# Refining a nanobody against SdhE

The target is FAD assembly factor SdhE from Gammaproteobacteria: MRELDRLLERWLEQGWRASPTDEREAFLRLLDSEDDRLWKWFLGHERSDDPQVDALVQRIRSLPH

The starting nanobody, numbered sequentially along its chain, is: AVQLQASGGGFVQPGGSLRLSCAASGFTSLLKTTGWFRQAPGKEREFVSAIELSDGITYYADSVKGRFTISRDNSKNTVYLQMNSLRAEDTATYYCAAALVPDIDEAEFAYWGQGTQVTVSS

Co-folded model of the target and the binder:
């Protein structure tokens, strides 16, 4: 739960300012999703039906620590 | 999802005071800045005030400095705008907005409330 918030916060710090408008909008749609779906996506157990959200999830999962 | 609910508007005479509230719900842990914008009929929306939620740094438009005070209560996920010495030119719909980054540029505000009407008239 809090671990997901930290991952999303890291992306906001590193990627948000450089993101084009459509990627920012996809991130907002990602945040509208229920927590259990977000966890399934980030654990790799499920893919989003929204291609832009899915691409963003994969990019965020790939961020170096 | 993040939802913002603005309240506290009303009718007031010049020189009067109002306090606006902006309550946030949903994924509020990622919010970094909450601010107020206003729009009068026939005019462009303009920045009024903002506060950075982590360290409490405040920002004011020149037109409201000394009359308006922004504050926060992080335990209630609520930001307040105390408006004193109100003038006719303060009449507008006031919108609260929130950003996911510590920035006050209007383009950085991702979430917007419905607005609350403030009318200053004799």
């Amino acid at each position: 739960m809090r671990e997901l918030d930290r991952l999303l916060e890291r992306w906001l710090e590193q990627g948000w300012r450089a993101s084009p408008t459509d990627e920012r909008e996809a991130f907002l749609r990602l945040l509208d999703s229920e927590d259990d779906r977000l966890w399934k996506w980030f654990l790799g157990h499920e893919r989003s039906d929204d291609p832009q959200v899915d691409a963003l999830v994969q990019r965020i999962r790939s961020l170096p620590h | 999802a993040v939802q913002l609910q603005a309240s506290g508007g009303g009718f007031v005479q010049p020189g009067g005071s109002l306090r606006l509230s902006c309550a946030a719900s949903g994924f509020t842990s990622l919010l970094k800045t909450t601010g107020w914008f206003r729009q009068a009929p026939g005019k462009e929306r303009e920045f009024v005030s903002a506060i950075e939620l982590s360290d409490g740094i405040t920002y004011y438009a020149d037109s409201v400095k000394g009359r308006f005070t922004i504050s926060r209560d992080n335990s209630k996920n609520t930001v307040y705008l105390q408006m004193n010495s109100l003038r006719a030119e303060d009449t507008a719909t006031y919108y609260c907005a929130a950003a996911l980054v510590p920035d006050i540029d209007e383009a950085e505000f991702a979430y917007w409330g419905q607005g609350t009407q403030v009318t200053v008239s004799s």

Every structure and binding effect here is a computer prediction, not a measurement.

## 1. Position 30

The binder's Leu30, in CDR1, rests against target Leu8, Glu9, Leu12 and Leu31. Does serine in place of Leu30 improve predicted binding?

No, it makes it far worse, and the starting design remains the current lead. The mutant has no reliable placement on the target. Small, polar serine probably cannot cover this leucine-rich patch.

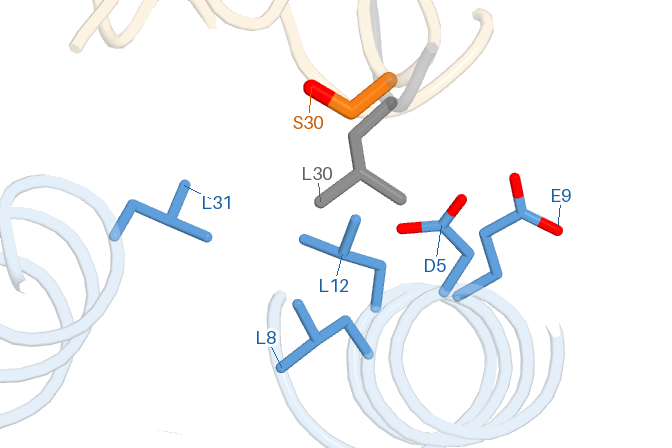
Serine (orange) in place of Leu30 (gray), with target Asp5, Leu8, Glu9, Leu12 and Leu31 in blue. Only one of the repeated predictions is pictured each time, with dashes for its possible hydrogen bonds; the text counts only contacts that most of the models share.

## 2. Positions 27, 32 and 100

Binder Phe27 touches target Leu31, Lys32 forms a salt bridge with target Glu9, and Leu100 in CDR3 meets target Leu12, Trp16 and Phe27. Is affinity predicted to rise with leucine in place of Phe27, tyrosine in place of Lys32 and methionine in place of Leu100?

No, it is about unchanged, so the current lead stays. Leu27 still touches target Leu31, and Met100 adds that residue to leucine's contacts. Tyr32 finds no lasting partner, and binder Leu30 loses target Leu12. Gains and losses may cancel.

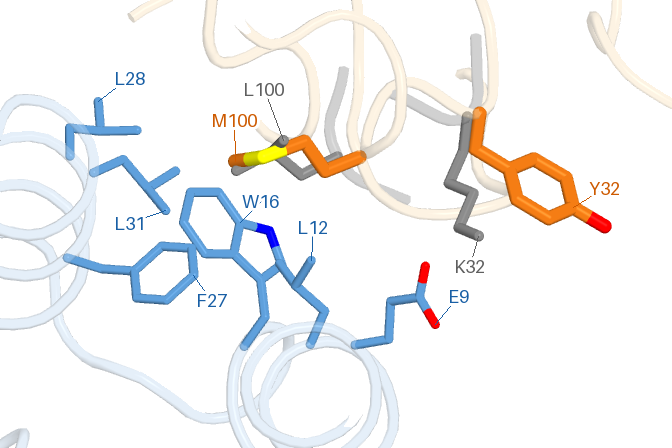
Methionine in place of Leu100 and tyrosine in place of Lys32, with target Glu9, Leu12, Trp16, Phe27 and Leu31.

## 3. Position 101

Binder Val101, in CDR3, lies against target Trp16. Should you expect isoleucine in place of Val101 to boost binding?

Yes, a boost is predicted, and this design becomes the current lead. Ile101 reaches target Leu12 and Arg17 as well as Trp16, which binder Ala110 now also touches. The extra carbon probably fills space that valine leaves open.

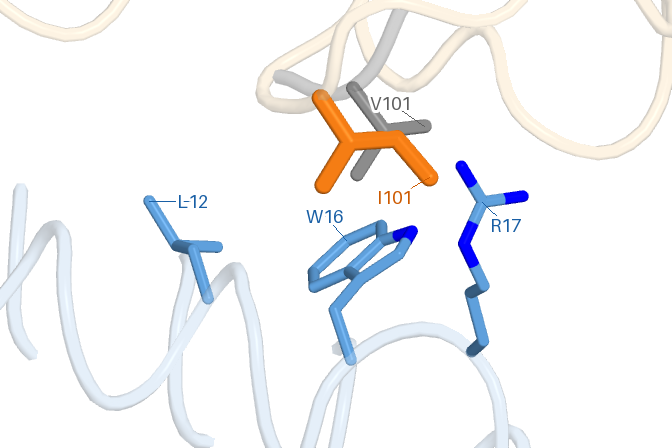
Isoleucine in place of Val101, with target Leu12, Trp16 and Arg17.

## 4. Position 108

Binder Glu108, in CDR3, makes a hydrogen bond to target Trp16 and a salt bridge with target Arg24. Does alanine in place of Glu108 improve modelled binding?

No, it makes it much worse, and the mutation is dropped. No dependable complex emerges. A methyl group can supply neither polar interaction, which likely accounts for the loss.

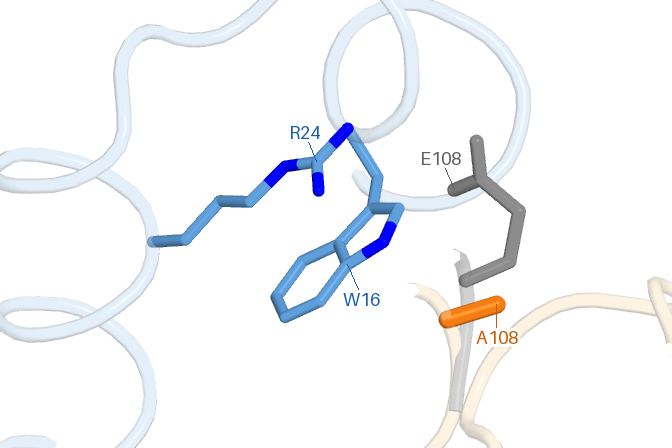
Alanine in place of Glu108, with target Trp16 and Arg24.

## 5. Position 108

The current lead still pairs Glu108 with target Trp16 and Arg24. Is valine in place of Glu108 a predicted gain-of-affinity mutation?

No, computed affinity falls sharply, so glutamate stays. The binder's placement is again uncertain. A little more nonpolar bulk apparently cannot replace the reach and charge of glutamate.

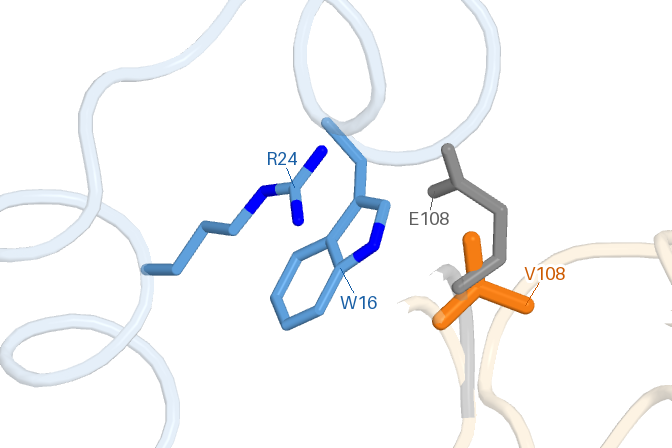
Valine in place of Glu108, with target Trp16 and Arg24.

## 6. Position 103

Binder Asp103, in CDR3, forms a salt bridge with target Arg17. Should you expect leucine in place of Asp103 to boost binding?

No, expect a steep decline; the current lead stands. The mutant does not dock convincingly. Leucine has a similar branched shape but no charge, which points to the lost salt bridge as the cause.

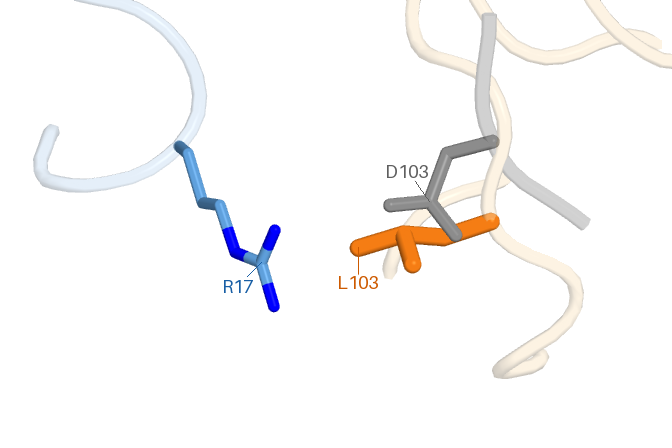
Leucine in place of Asp103, with target Arg17.

## 7. Position 32

Binder Lys32, in CDR1, lies along target Glu9 and pairs with its charge. Does arginine in place of Lys32 improve predicted binding?

No, it is roughly neutral and is not kept. Arg32 preserves the salt bridge, while binder Phe27 picks up target Leu8 and binder Leu30 loses a contact with target Asp5. Either positive side chain seems to serve equally well.

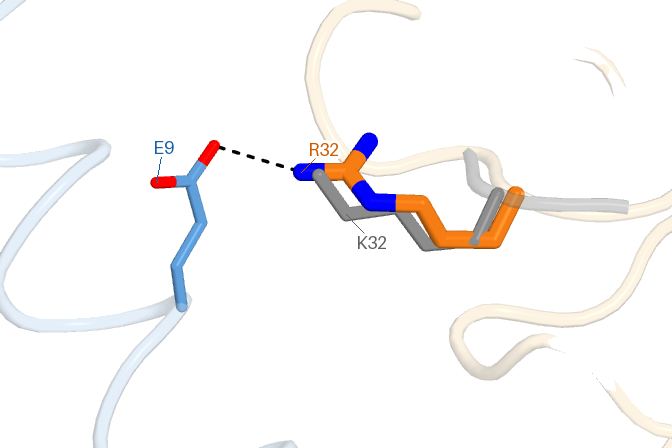
Arginine in place of Lys32, with target Glu9.

## 8. Position 103

Binder Asp103 remains the charge partner of target Arg17. Is tryptophan in place of Asp103 a predicted gain-of-affinity mutation?

No, it greatly reduces modelled affinity, so aspartate stays. No trustworthy bound structure results. Aromatic rings can stack against arginine, but this step and the leucine mutation together suggest that the site favors a compact, negative group.

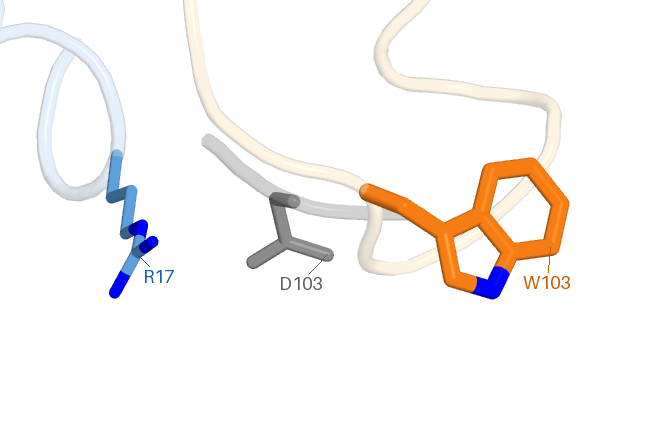
Tryptophan in place of Asp103, with target Arg17.

## 9. Position 100

Binder Leu100 nestles among target Leu12, Trp16 and Phe27. Should you expect isoleucine in place of Leu100 to boost binding?

No, expect a large drop; the current lead keeps leucine. The complex is too uncertain to show new contacts. Isoleucine matches leucine in size but branches right next to the backbone, so shape is the likely problem. Unbranched methionine, tolerated in step 2, fits that reading.

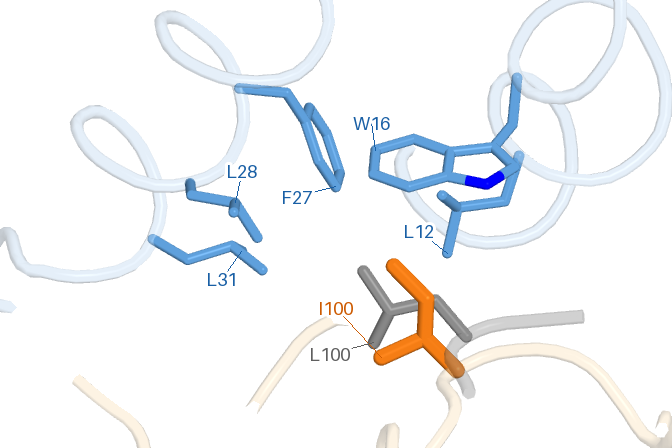
Isoleucine in place of Leu100, with target Leu12, Trp16, Phe27, Leu28 and Leu31.

## 10. Position 110

Binder Ala110, in CDR3, touches target Trp16 and Leu28. Does arginine in place of Ala110 improve computed binding?

No, it makes it worse and is set aside. Arg110 keeps both contacts and adds a salt bridge with target Glu25, but sits near the positive target Arg24. Among other shifts, binder Phe27 gains target Leu4 and Leu8, while Ile101 loses target Leu12. Repulsion and disturbed packing may outweigh the added contacts.

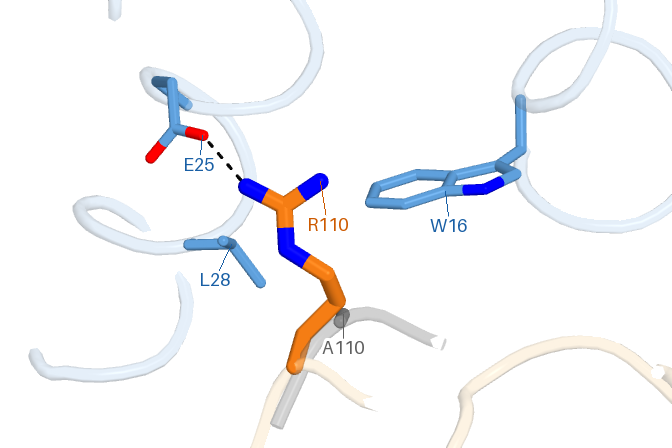
Arginine in place of Ala110, with target Trp16, Glu25 and Leu28.

## 11. Positions 29, 32 and 100

Binder Ser29 hydrogen-bonds to target Asp5, Lys32 pairs with target Glu9, and Leu100 meets target Leu12, Trp16 and Phe27. Is affinity predicted to rise with glycine in place of Ser29, arginine in place of Lys32 and valine in place of Leu100?

No, it falls far below that of the current lead, and none is kept. The binding arrangement is unresolved. Valine is a plausible culprit because it branches like isoleucine, though losing the serine hydrogen bond may also matter.

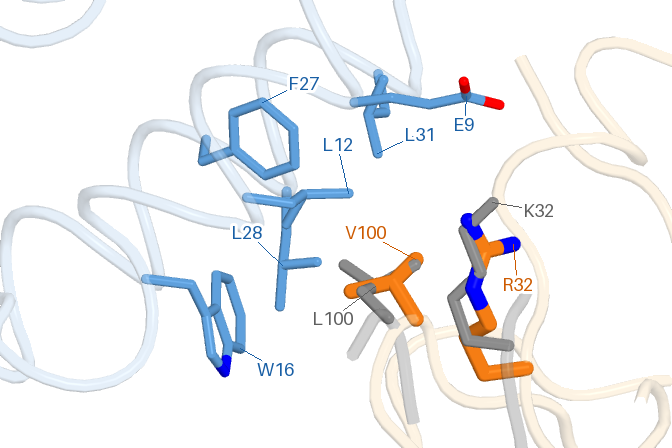
Valine in place of Leu100 and arginine in place of Lys32, with target Glu9, Leu12, Trp16 and Phe27.

## 12. Positions 29, 32 and 108

Binder Ser29 bonds to target Asp5, Lys32 to target Glu9, and Glu108 to target Trp16 and Arg24. Should you expect a boost from proline in place of Ser29, valine in place of Lys32 and methionine in place of Glu108?

No, expect weaker binding; the current lead is unchanged. Pro29 and Val32 make no consistent contact, while Met108 lies against target Arg17 and Arg24. Its long side chain may partly offset the lost polar bonds, but the three effects cannot be separated.

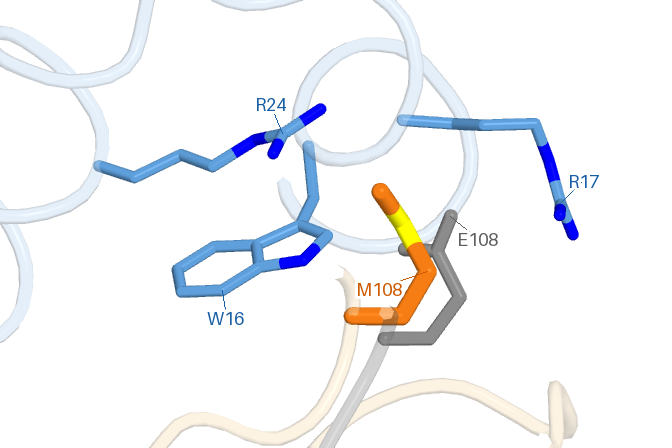
Methionine in place of Glu108, with target Trp16, Arg17 and Arg24.

## 13. Position 27

The binder's Phe27, in CDR1, leans on target Leu31. Is arginine in place of Phe27 a predicted gain-of-affinity mutation?

Yes, modelled affinity improves, and this design becomes the current lead. Arg27 hydrogen-bonds to the backbone of target Leu31 and Ser33 and forms a salt bridge with target Asp35. Its long, positive side chain appears to exploit polar groups that phenylalanine leaves unused.

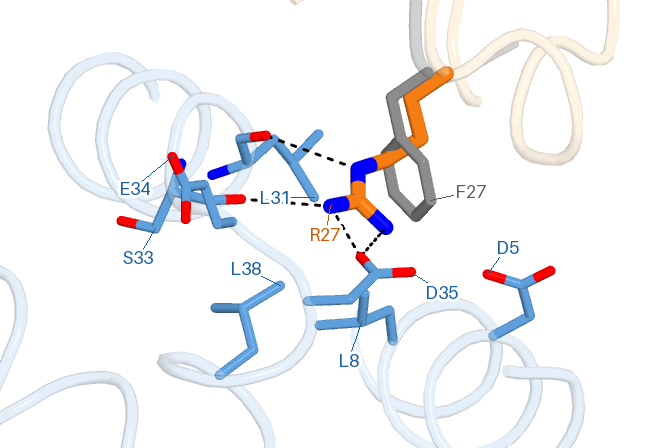
Arginine in place of binder Phe27, with target Leu31, Ser33, Glu34 and Asp35 among the residues shown.

## 14. Position 54

Binder Ser54, in CDR2, has no regular contact with the target. Does glycine in place of Ser54 improve predicted binding?

No, it is roughly neutral, so serine stays. Gly54 has no partner either, and binder Ala1 loses a backbone hydrogen bond to target Asp32. Position 54 probably lies too far from the target to matter much.

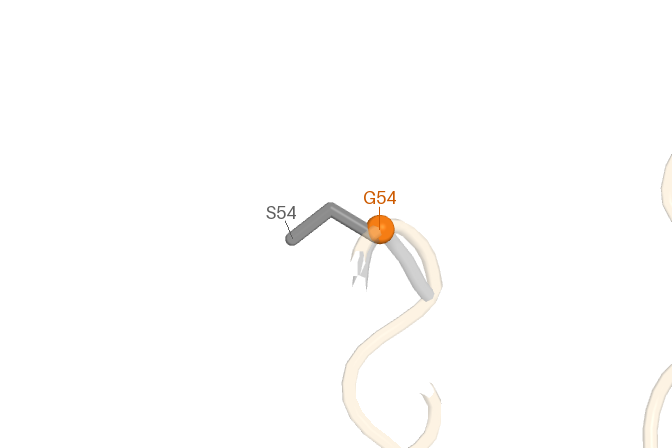
Glycine in place of Ser54, with no target residue near enough to show.

## 15. Positions 27, 100 and 101

Binder Arg27 engages target Leu31, Ser33 and Asp35, while Leu100 and Ile101 together cover target Leu12, Trp16, Arg17 and Phe27. Is affinity predicted to rise with asparagine in place of Arg27, tryptophan in place of Leu100 and valine in place of Ile101?

No, it drops steeply, and the current lead holds. No credible complex is found. This step removes two earlier gains, and tryptophan may be too bulky for its site, but no single mutation can take the blame.

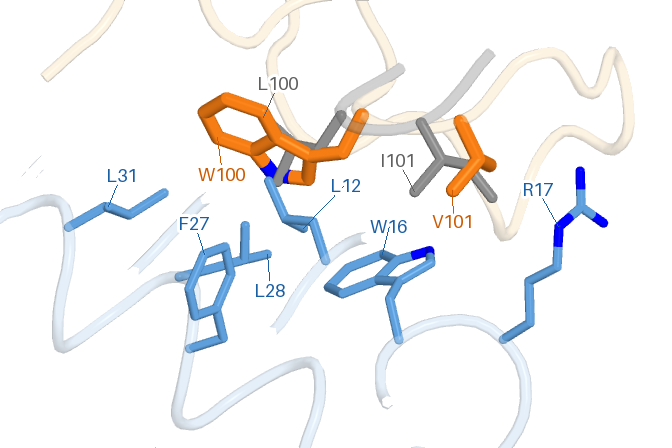
Tryptophan in place of Leu100 and valine in place of Ile101, with target Leu12, Trp16, Arg17 and Phe27.

## 16. Positions 32, 33 and 110

Binder Lys32 pairs with target Glu9, Thr33 has no stable target partner, and Ala110 touches target Trp16 and Leu28. Should you expect a boost from serine in place of Lys32, valine in place of Thr33 and valine in place of Ala110?

Yes, stronger binding is predicted, and all three enter the current lead. Val110 keeps alanine's contacts, binder Ser32 and Val33 make no lasting ones, and Tyr111 eases away from target Leu28. Valine may fill the nonpolar site at 110 better, but the contacts do not explain the gain, and no mutation is tested alone. The salt bridge to target Glu9 appears dispensable here.

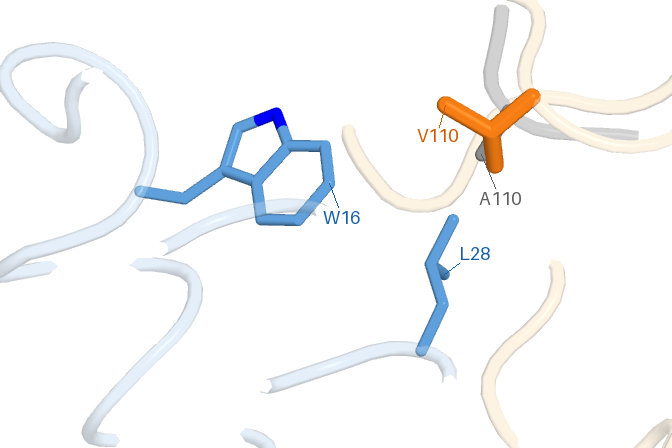
Valine in place of Ala110, with target Trp16 and Leu28.

## 17. Positions 27, 108 and 111

Binder Arg27 bonds to target Leu31, Ser33 and Asp35, Glu108 holds target Trp16 and Arg24, and Tyr111 only grazes target Leu28 and Leu31. Does predicted binding improve with phenylalanine in place of Arg27, aspartate in place of Glu108 and threonine in place of Tyr111?

No, it becomes far worse, and none is adopted. The mutant cannot be placed reliably. Phenylalanine gives up arginine's polar bonds, and aspartate may be too short to reach glutamate's partners, though each mutation's share is unknown.

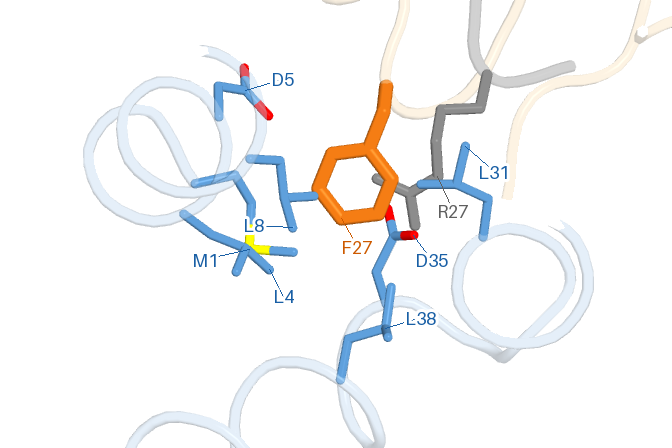
Phenylalanine in place of Arg27, with target Leu4, Leu8, Leu31 and Asp35 among the residues shown.

## What SdhE wants from a binder

The best design overall comes from step 16: AVQLQASGGGFVQPGGSLRLSCAASGRTSLLSVTGWFRQAPGKEREFVSAIELSDGITYYADSVKGRFTISRDNSKNTVYLQMNSLRAEDTATYYCAAALIPDIDEAEFVYWGQGTQVTVSS

It carries Arg27, Ser32, Val33, Ile101 and Val110. Its predicted binding is far better than that of the starting design, with moderate confidence in the modelled interface.

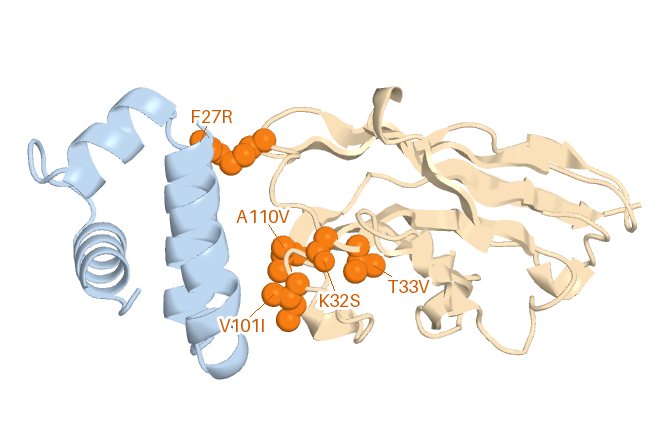
The final complex, with the target pale blue, the binder pale orange and the mutated side chains as orange spheres.

The predictions favor closely fitting nonpolar side chains on the target's helices. Binder Leu30 covers target Leu8 and Leu31, while Leu100, Ile101 and Val110 gather around target Trp16. Shape seems decisive, since isoleucine helps at 101 but costs heavily at 100.

Around this core, they favor matched charges: binder Arg27 for target Asp35 and the nearby backbone, Asp103 for target Arg17, and Glu108 for target Arg24 and Trp16. Binder Ser29 keeps its hydrogen bond to target Asp5, though its value is never isolated, and positions 32 and 54 look more forgiving.

The predictions argue against a small polar residue at binder position 30, branching next to the backbone at 100, uncharged replacements at 103 or 108, and a positive charge at 110 beside target Arg24.